# Side-chain substitutions in a minibinder against beta-2-microglobulin

Target, beta-2-microglobulin from *Rostroraja eglanteria*: SPPQVVVYTYKPVVHGEKNTLLCHAKEFNPPNVELQLFEDGNVFSQANQTDLSFESNWKFKLTKFIELIPREDVEYSCHVMYMGKTSIYKLESF

Starting minibinder, 93 residues: GIRIRYIFENGRFLRFNVEELDRKDIIFIKLLIMWFSAKSRGLKREAEELLNLIQEVDENDEGEPSESFLRRYERLLSRGLHRGPREEVEEDQ

Predicted structure:
């Protein structure tokens, strides 16, 4: 089963203020997933990733995150590669 | 619940939380440990077979694993792929 993905920031976005961008992938099996965080078309190569964990239903979860200063007029997204398919999840404006 | 952490030589962890640990949970965990080991050692064929076994055991809701599954599982175990990581276990009362 493919991952359920949510993308969000730790606190409301204020451009110029430090924040954390997070991408949670959950409820997937098998566990071979790749998560990448993007600012427009540029990958955050230094993003952090939690250890792979699973729940009692044998479904996995994984989180990719990075501390950043959000920029105006750019789009943040999480690219999820799973079973040969890439899905893009955009950070929604509030 | 039971929290278990397997700590690999490269600093990677495998973490899981379960309500109780039964036989199929142990098989599932050992498959994951072997998959981590095979992947880190570049054993591509073994890693692929292990992912298939992980999916098969998850899809089997009916009880005992098949004899074919157990034969493949035991063959991989005999190669020692599950050995190596340090285990830390925490049980909630």
């Amino acid at each position: 089963s493919p991952p359920q993905v949510v993308v969000y920031t730790y606190k409301p976005v204020v451009h110029g203020e430090k924040n954390t961008l997070l991408c949670h992938a959950k409820e997937f099996n098998p566990p071979n997933v790749e998560l990448q965080l993007f600012e427009d078309g540029n990958v955050f190569s230094q993003a952090n990733q939690t250890d792979l964990s699973f729940e009692s239903n044998w479904k996995f979860k994984l989180t990719k995150f990075i501390e950043l200063i959000p920029r105006e007029d750019v789009e943040y997204s999480c690219h999820v590669m799973y079973m040969g398919k890439t899905s893009i999840y955009k950070l929604e404006s509030f | 619940g039971i929290r278990i952490r397997y700590i690999f030589e490269n600093g990677r962890f495998l973490r899981f939380n379960v309500e109780e640990l039964d036989r199929k949970d142990i098989i599932f965990i050992k498959l994951l440990i072997m998959w981590f080991s095979a992947k880190s050692r570049g054993l591509k064929r073994e890693a692929e077979e292990l992912l298939n076994l992980i999916q098969e055991v998850d899809e089997n809701d009916e009880g005992e694993p098949s004899e074919s599954f157990l034969r493949r599982y035991e063959r991989l175990l005999s190669r020692g792929l599950h050995r190596g990581p340090r285990e830390e276990v925490e049980e909630d009362q």

The target site included an extended stretch from Asp51 to Ser56, the neighbouring aromatics Trp58 and Phe60, and a proline-rich loop from Asn29 to Asn32. All structures and binding changes came from computation, not measurement.

## 1. Leu32→Ile

Leu32→Ile, in helix 1, was predicted to boost binding. The starting binder could not be placed reliably, whereas the mutant settled with Ile32 against target Phe54 and Phe60. A side chain branching nearer the backbone may have fitted these rings better. This became the working design.

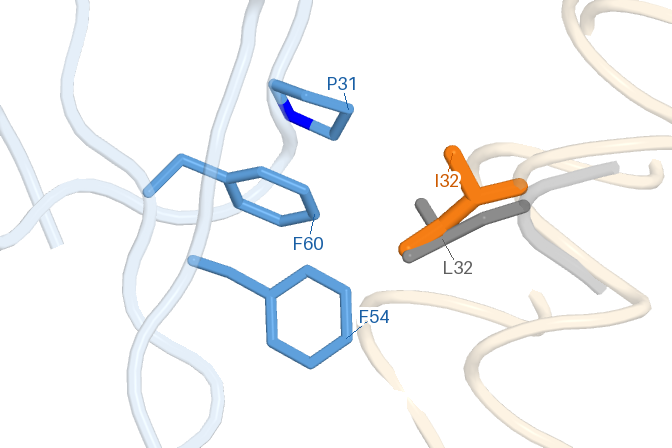
Leu32→Ile, with the old side chain gray, the new one orange, and target Pro31, Phe54 and Phe60 blue. In every panel, a dashed line is a polar contact in that particular model; a bond that most other predictions lack is treated as absent in the text.

## 2. Phe13→Ala/Gln55→Met/Asp58→Tyr

Predicted binding was probably reduced by Phe13→Ala/Gln55→Met/Asp58→Tyr. In helix 2, Met55 met target Pro30, while Tyr58 traded a salt bridge with target Lys59 for broader packing. In strand 2, position 13 lost a backbone hydrogen bond to target Asp51. No single substitution could be blamed.

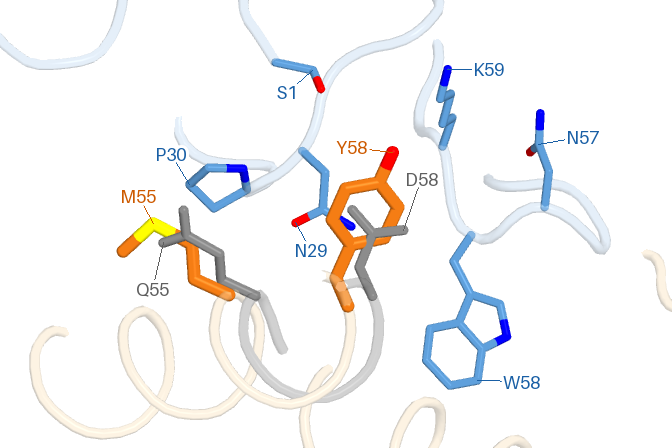
Asp58→Tyr and Gln55→Met near target Asn29, Pro30, Trp58 and Lys59.

## 3. Asp58→His

Asp58→His was predicted to be severely damaging. Binder Asp58 had rested on target Asn29 and paired with target Lys59; with histidine, no reliable binding mode emerged. The charge pairing may have mattered at this stage, or the ring may have fitted poorly.

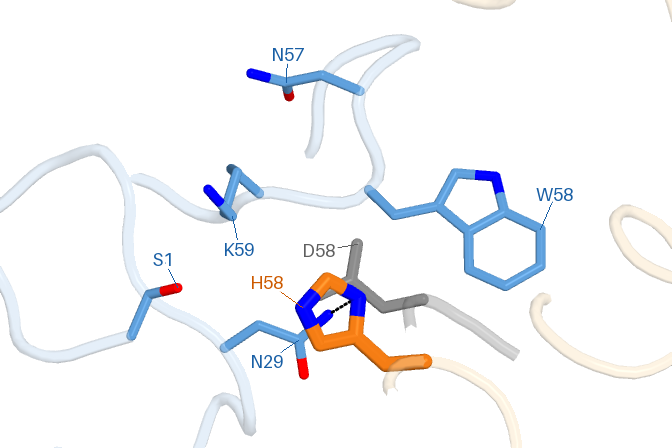
Asp58→His near target Asn29, Trp58 and Lys59.

## 4. Asn17→Glu

With Asn17→Glu, predicted binding was essentially unchanged. Asn17, in strand 2, had only grazed target Phe54 and Ser56, and glutamate made no lasting contact. The binder shifted, its Arg3 gaining a salt bridge to target Glu55 while packing was lost elsewhere, perhaps an even trade. The working design kept Asn17.

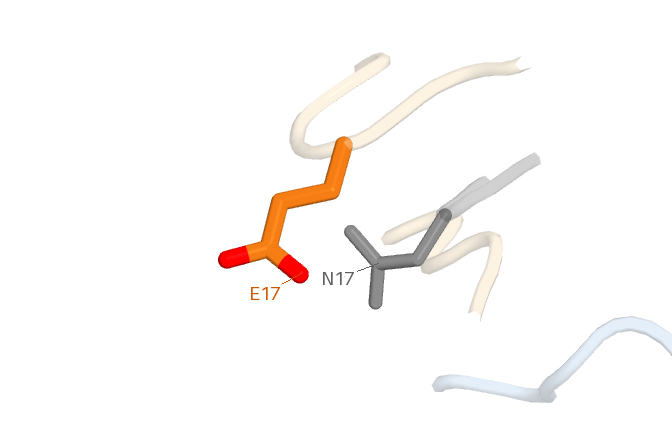
Asn17→Glu, with the old binder laid onto the new pose and no target residue near enough to draw.

## 5. Phe13→Tyr/Asp25→Ile/Trp35→Ser

The Phe13→Tyr/Asp25→Ile/Trp35→Ser mutant was expected to be a far weaker binder. Its placement became uncertain. Binder Phe13 had contacted target Asp51, and in helix 1, Asp25 had brushed target Trp58 while Trp35 covered target Pro31 and Asn32. Losing the large indole was a plausible cause, though not isolated here.

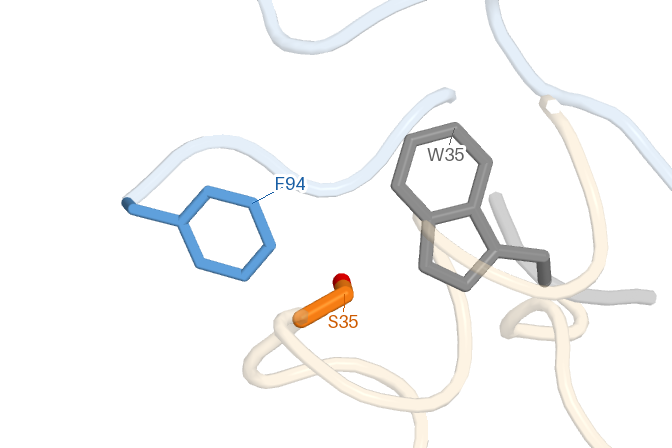
Trp35→Ser near target Phe94, with the old binder laid onto the new pose.

## 6. Trp35→Tyr

Predicted affinity was much lower with Trp35→Tyr alone. Packing against target Pro31 and Asn32 gave way to a poorly defined complex. Proline stacks well on aromatic faces, and tyrosine's smaller ring and polar hydroxyl may have replaced the indole badly.

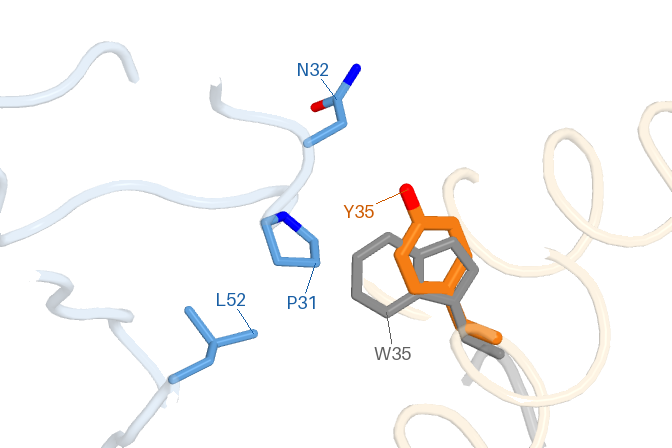
Trp35→Tyr beside target Pro31, Asn32 and Leu52.

## 7. Trp35→Leu

Trp35→Leu was predicted to diminish binding sharply. The binder again lacked a dependable position, suggesting that hydrophobicity alone could not replace a broad, flat ring over target Pro31 and Asn32.

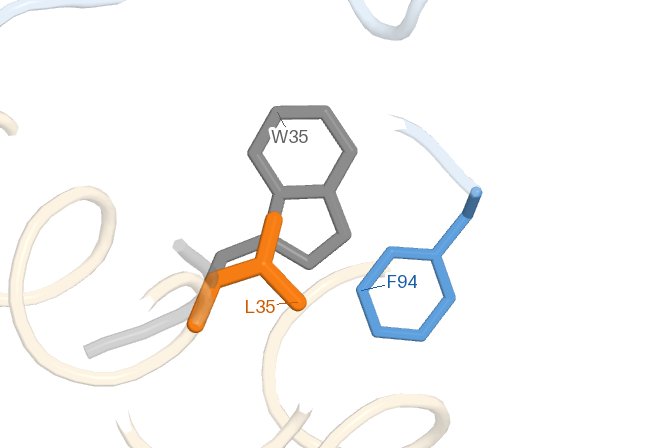
Trp35→Leu near target Phe94, with the old binder superimposed on the new pose.

## 8. Trp35→Phe

Trp35→Phe reduced predicted binding, though less than tyrosine or leucine had. A nonpolar ring may have been the closest mimic of tryptophan at target Pro31 and Asn32, but the complex was too uncertain to confirm this. Binder Trp35 stayed.

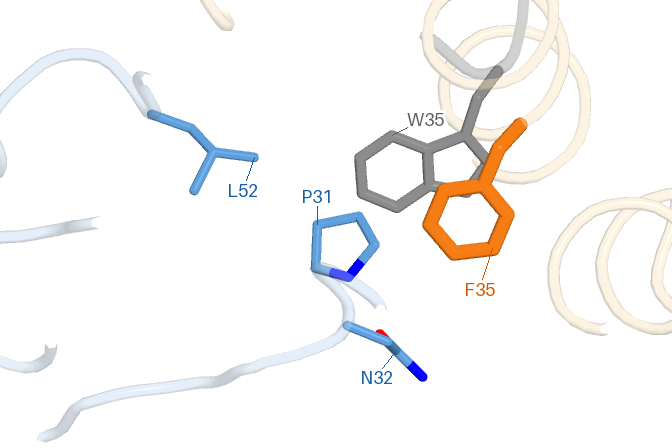
Trp35→Phe beside target Pro31, Asn32 and Leu52.

## 9. Ile54→Met

Predicted affinity was probably lower with Ile54→Met, in helix 2. Both side chains lay against target Pro31 and Phe60, while binder Ile2 and Ile4 replaced binder Phe16 on target Phe54. These contacts did not clearly explain the result.

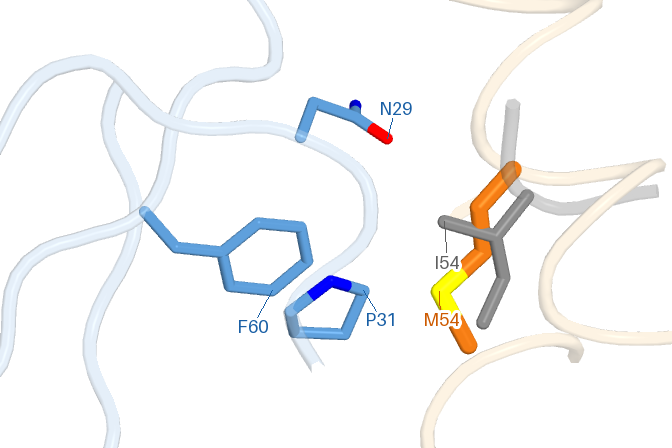
Ile54→Met beside target Asn29, Pro31 and Phe60.

## 10. Arg15→Thr/Asp25→Met/Gln55→Met

Predicted binding was greatly improved by Arg15→Thr/Asp25→Met/Gln55→Met. In strand 2, Thr15 kept arginine's backbone hydrogen bond to target Leu52, added another to target Phe54, hydrogen-bonded to target Asp51 and touched target Ser53. Threonine favors strands and may have tightened this pairing.

Binder Met25 lay against target Phe54 and Trp58, and binder Met55 against target Pro30, nonpolar surfaces that their polar predecessors had hardly reached. The credit could not be divided, and all three entered the working design.

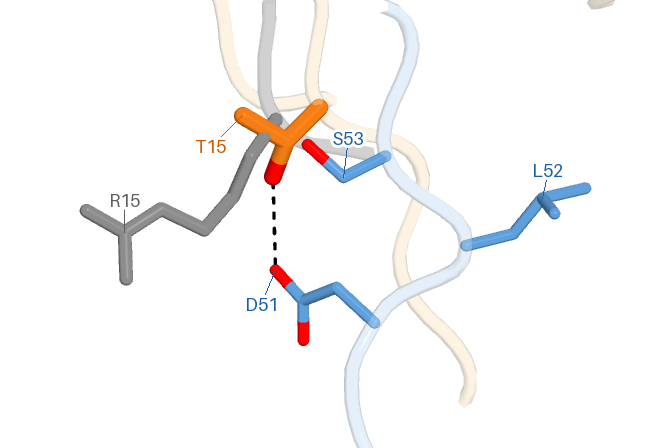
Arg15→Thr alongside target Asp51, Leu52 and Ser53.

## 11. Ile32→Val

Ile32→Val was predicted to be advantageous. Binder Ile32 had by now been touching target Pro31 and Phe60; valine kept only the latter. Trimming the side chain while retaining its branch may have eased crowding. Val32 was carried forward.

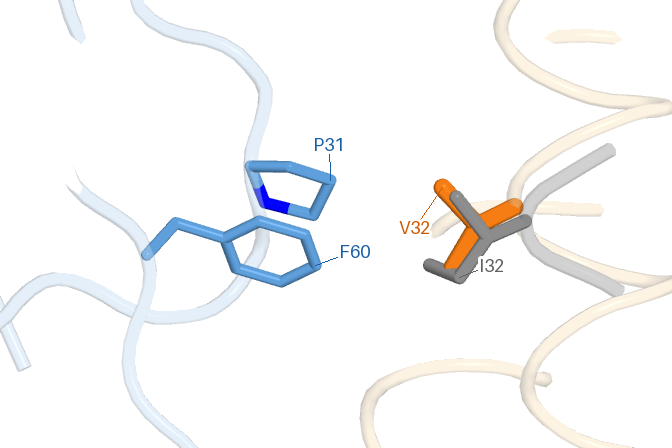
Ile32→Val beside target Pro31 and Phe60.

## 12. Phe13→Ala/Asn17→Glu

The Phe13→Ala/Asn17→Glu mutant was expected to be a stronger binder. Binder Ala13 preserved the contacts with target Asp51 and Leu52, so the ring appeared dispensable. Binder Glu17 kept backbone bonds to target Phe54 and Ser56, but lost hydrogen bonds to target Ser53 and Glu55 and brought a like charge near the latter. The contacts left the gain unexplained. Both substitutions joined the working design.

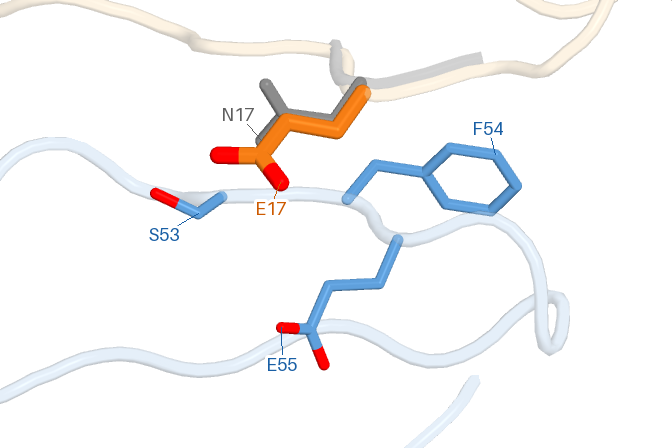
Asn17→Glu alongside target Ser53, Phe54 and Glu55.

## 13. Ala13→Pro/Met55→Glu/Asp58→Asn

Ala13→Pro/Met55→Glu/Asp58→Asn was predicted to diminish binding slightly. Binder positions 13 and 55 kept their contacts. Binder Asp58 no longer had its salt bridge, and asparagine there hydrogen-bonded to target Asn29. Binder Trp35 lost touch with target Leu52, which, like strain from proline in a strand, might have contributed.

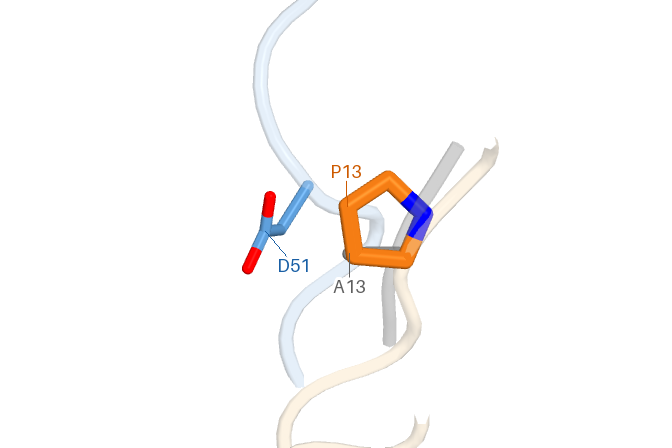
Ala13→Pro beside target Asp51.

## 14. Phe28→Glu/Val32→Met/Ile54→Gly

Predicted affinity was far lower with Phe28→Glu/Val32→Met/Ile54→Gly. No convincing complex formed. Phe28, in helix 1, had nestled among target Phe54, Trp58 and Phe60, an unfavorable setting for a carboxylate. Methionine may also have crowded target Phe60, while glycine removed the side chain touching target Pro31 and could have loosened helix 2.

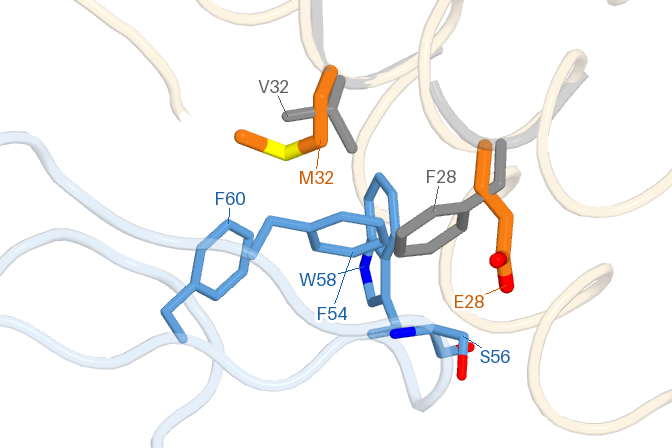
Phe28→Glu and Val32→Met near target Phe54, Trp58 and Phe60, with the old binder laid onto the new pose.

## 15. Trp35→Phe/Met55→Glu

Trp35→Phe/Met55→Glu was predicted to be tolerated, without gain. Binder Glu55 still reached target Pro30. Binder Phe35 kept target Asn32 but gave up target Pro31 and Leu52, while binder Phe36 picked up that proline. This compensation, or the more extensive strand pairing, may explain why phenylalanine was now acceptable. Neither substitution was kept.

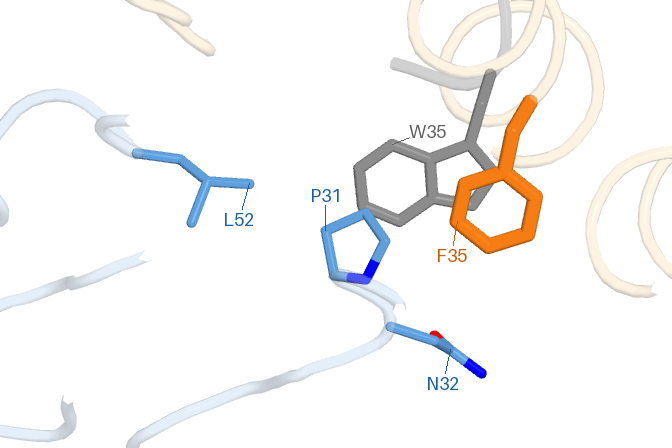
Trp35→Phe near target Pro31, Asn32 and Leu52.

## 16. Trp35→Phe/Asp58→Leu

Trp35→Phe/Asp58→Leu left predicted binding about the same. Binder Phe36 again took over at target Pro31. Binder Leu58 spread across target Asn29, Pro30 and Trp58, where aspartate had made only glancing contact, but binder Val57 lost target Trp58. Gains and losses may have cancelled, and the working design stood.

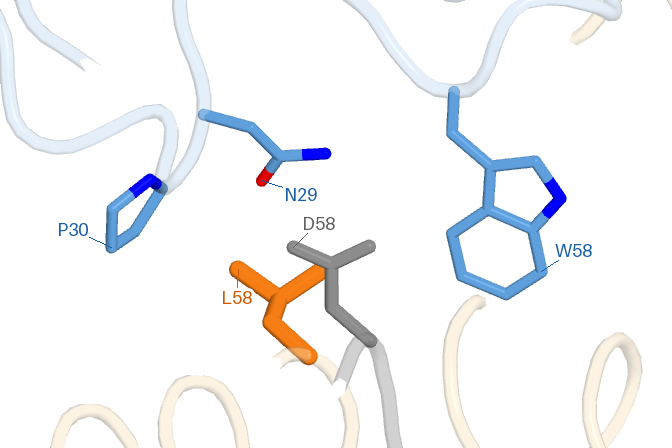
Asp58→Leu beside target Asn29, Pro30 and Trp58.

## 17. Arg5→Lys/Phe16→Val/Asp58→Asn

Arg5→Lys/Phe16→Val/Asp58→Asn probably reduced predicted binding. Lys5, in strand 1, preserved the salt bridge to target Asp51, binder Val16 still touched target Phe54, and binder Asn58 hydrogen-bonded to target Asn29. Contacts elsewhere were both gained and lost, leaving no clear cause.

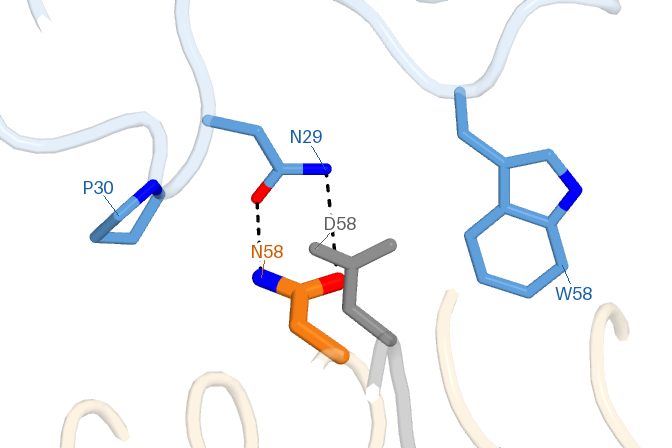
Asp58→Asn beside target Asn29, Pro30 and Trp58.

## The resulting design and what the predictions favor

Mutant 12 was the best overall, with predicted binding far above the start. It carried Phe13→Ala/Arg15→Thr/Asn17→Glu/Asp25→Met/Leu32→Val/Gln55→Met.

Its sequence: GIRIRYIFENGRALTFEVEELDRKMIIFIKLVIMWFSAKSRGLKREAEELLNLIMEVDENDEGEPSESFLRRYERLLSRGLHRGPREEVEEDQ

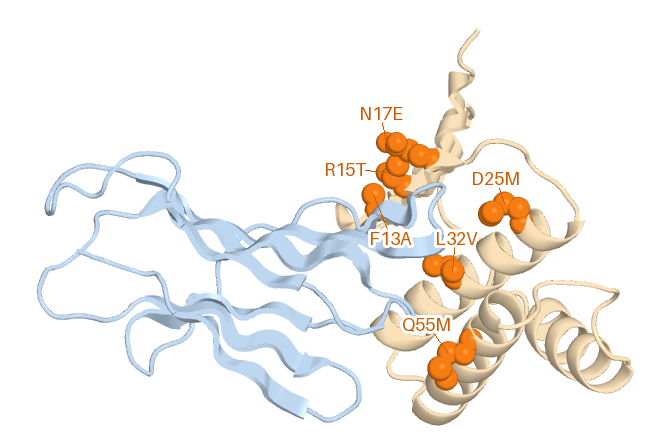
The final complex, with the target pale blue, the binder pale orange and side chains differing from the start as orange spheres.

The predictions favor a binder whose positions 13 to 17 pair backbone to backbone with target Leu52, Phe54 and Ser56, with binder Thr15 and Arg5 engaging target Asp51. Alanine suffices at binder position 13.

The target's aromatic cluster calls for nonpolar partners: binder Met25, Phe28 and a small, branched Val32. The target's proline loop suits binder Trp35, Ile54 and Met55. Support for Val32 and Trp35 came from single substitutions, whereas Thr15, Met25, Phe28 and Met55 were judged only in combinations.

In the binder, the predictions argue against histidine at 58, against combining charge at 28 with bulk at 32 and glycine at 54, and against replacing Trp35, where only phenylalanine was tolerated, and only within an already improved interface.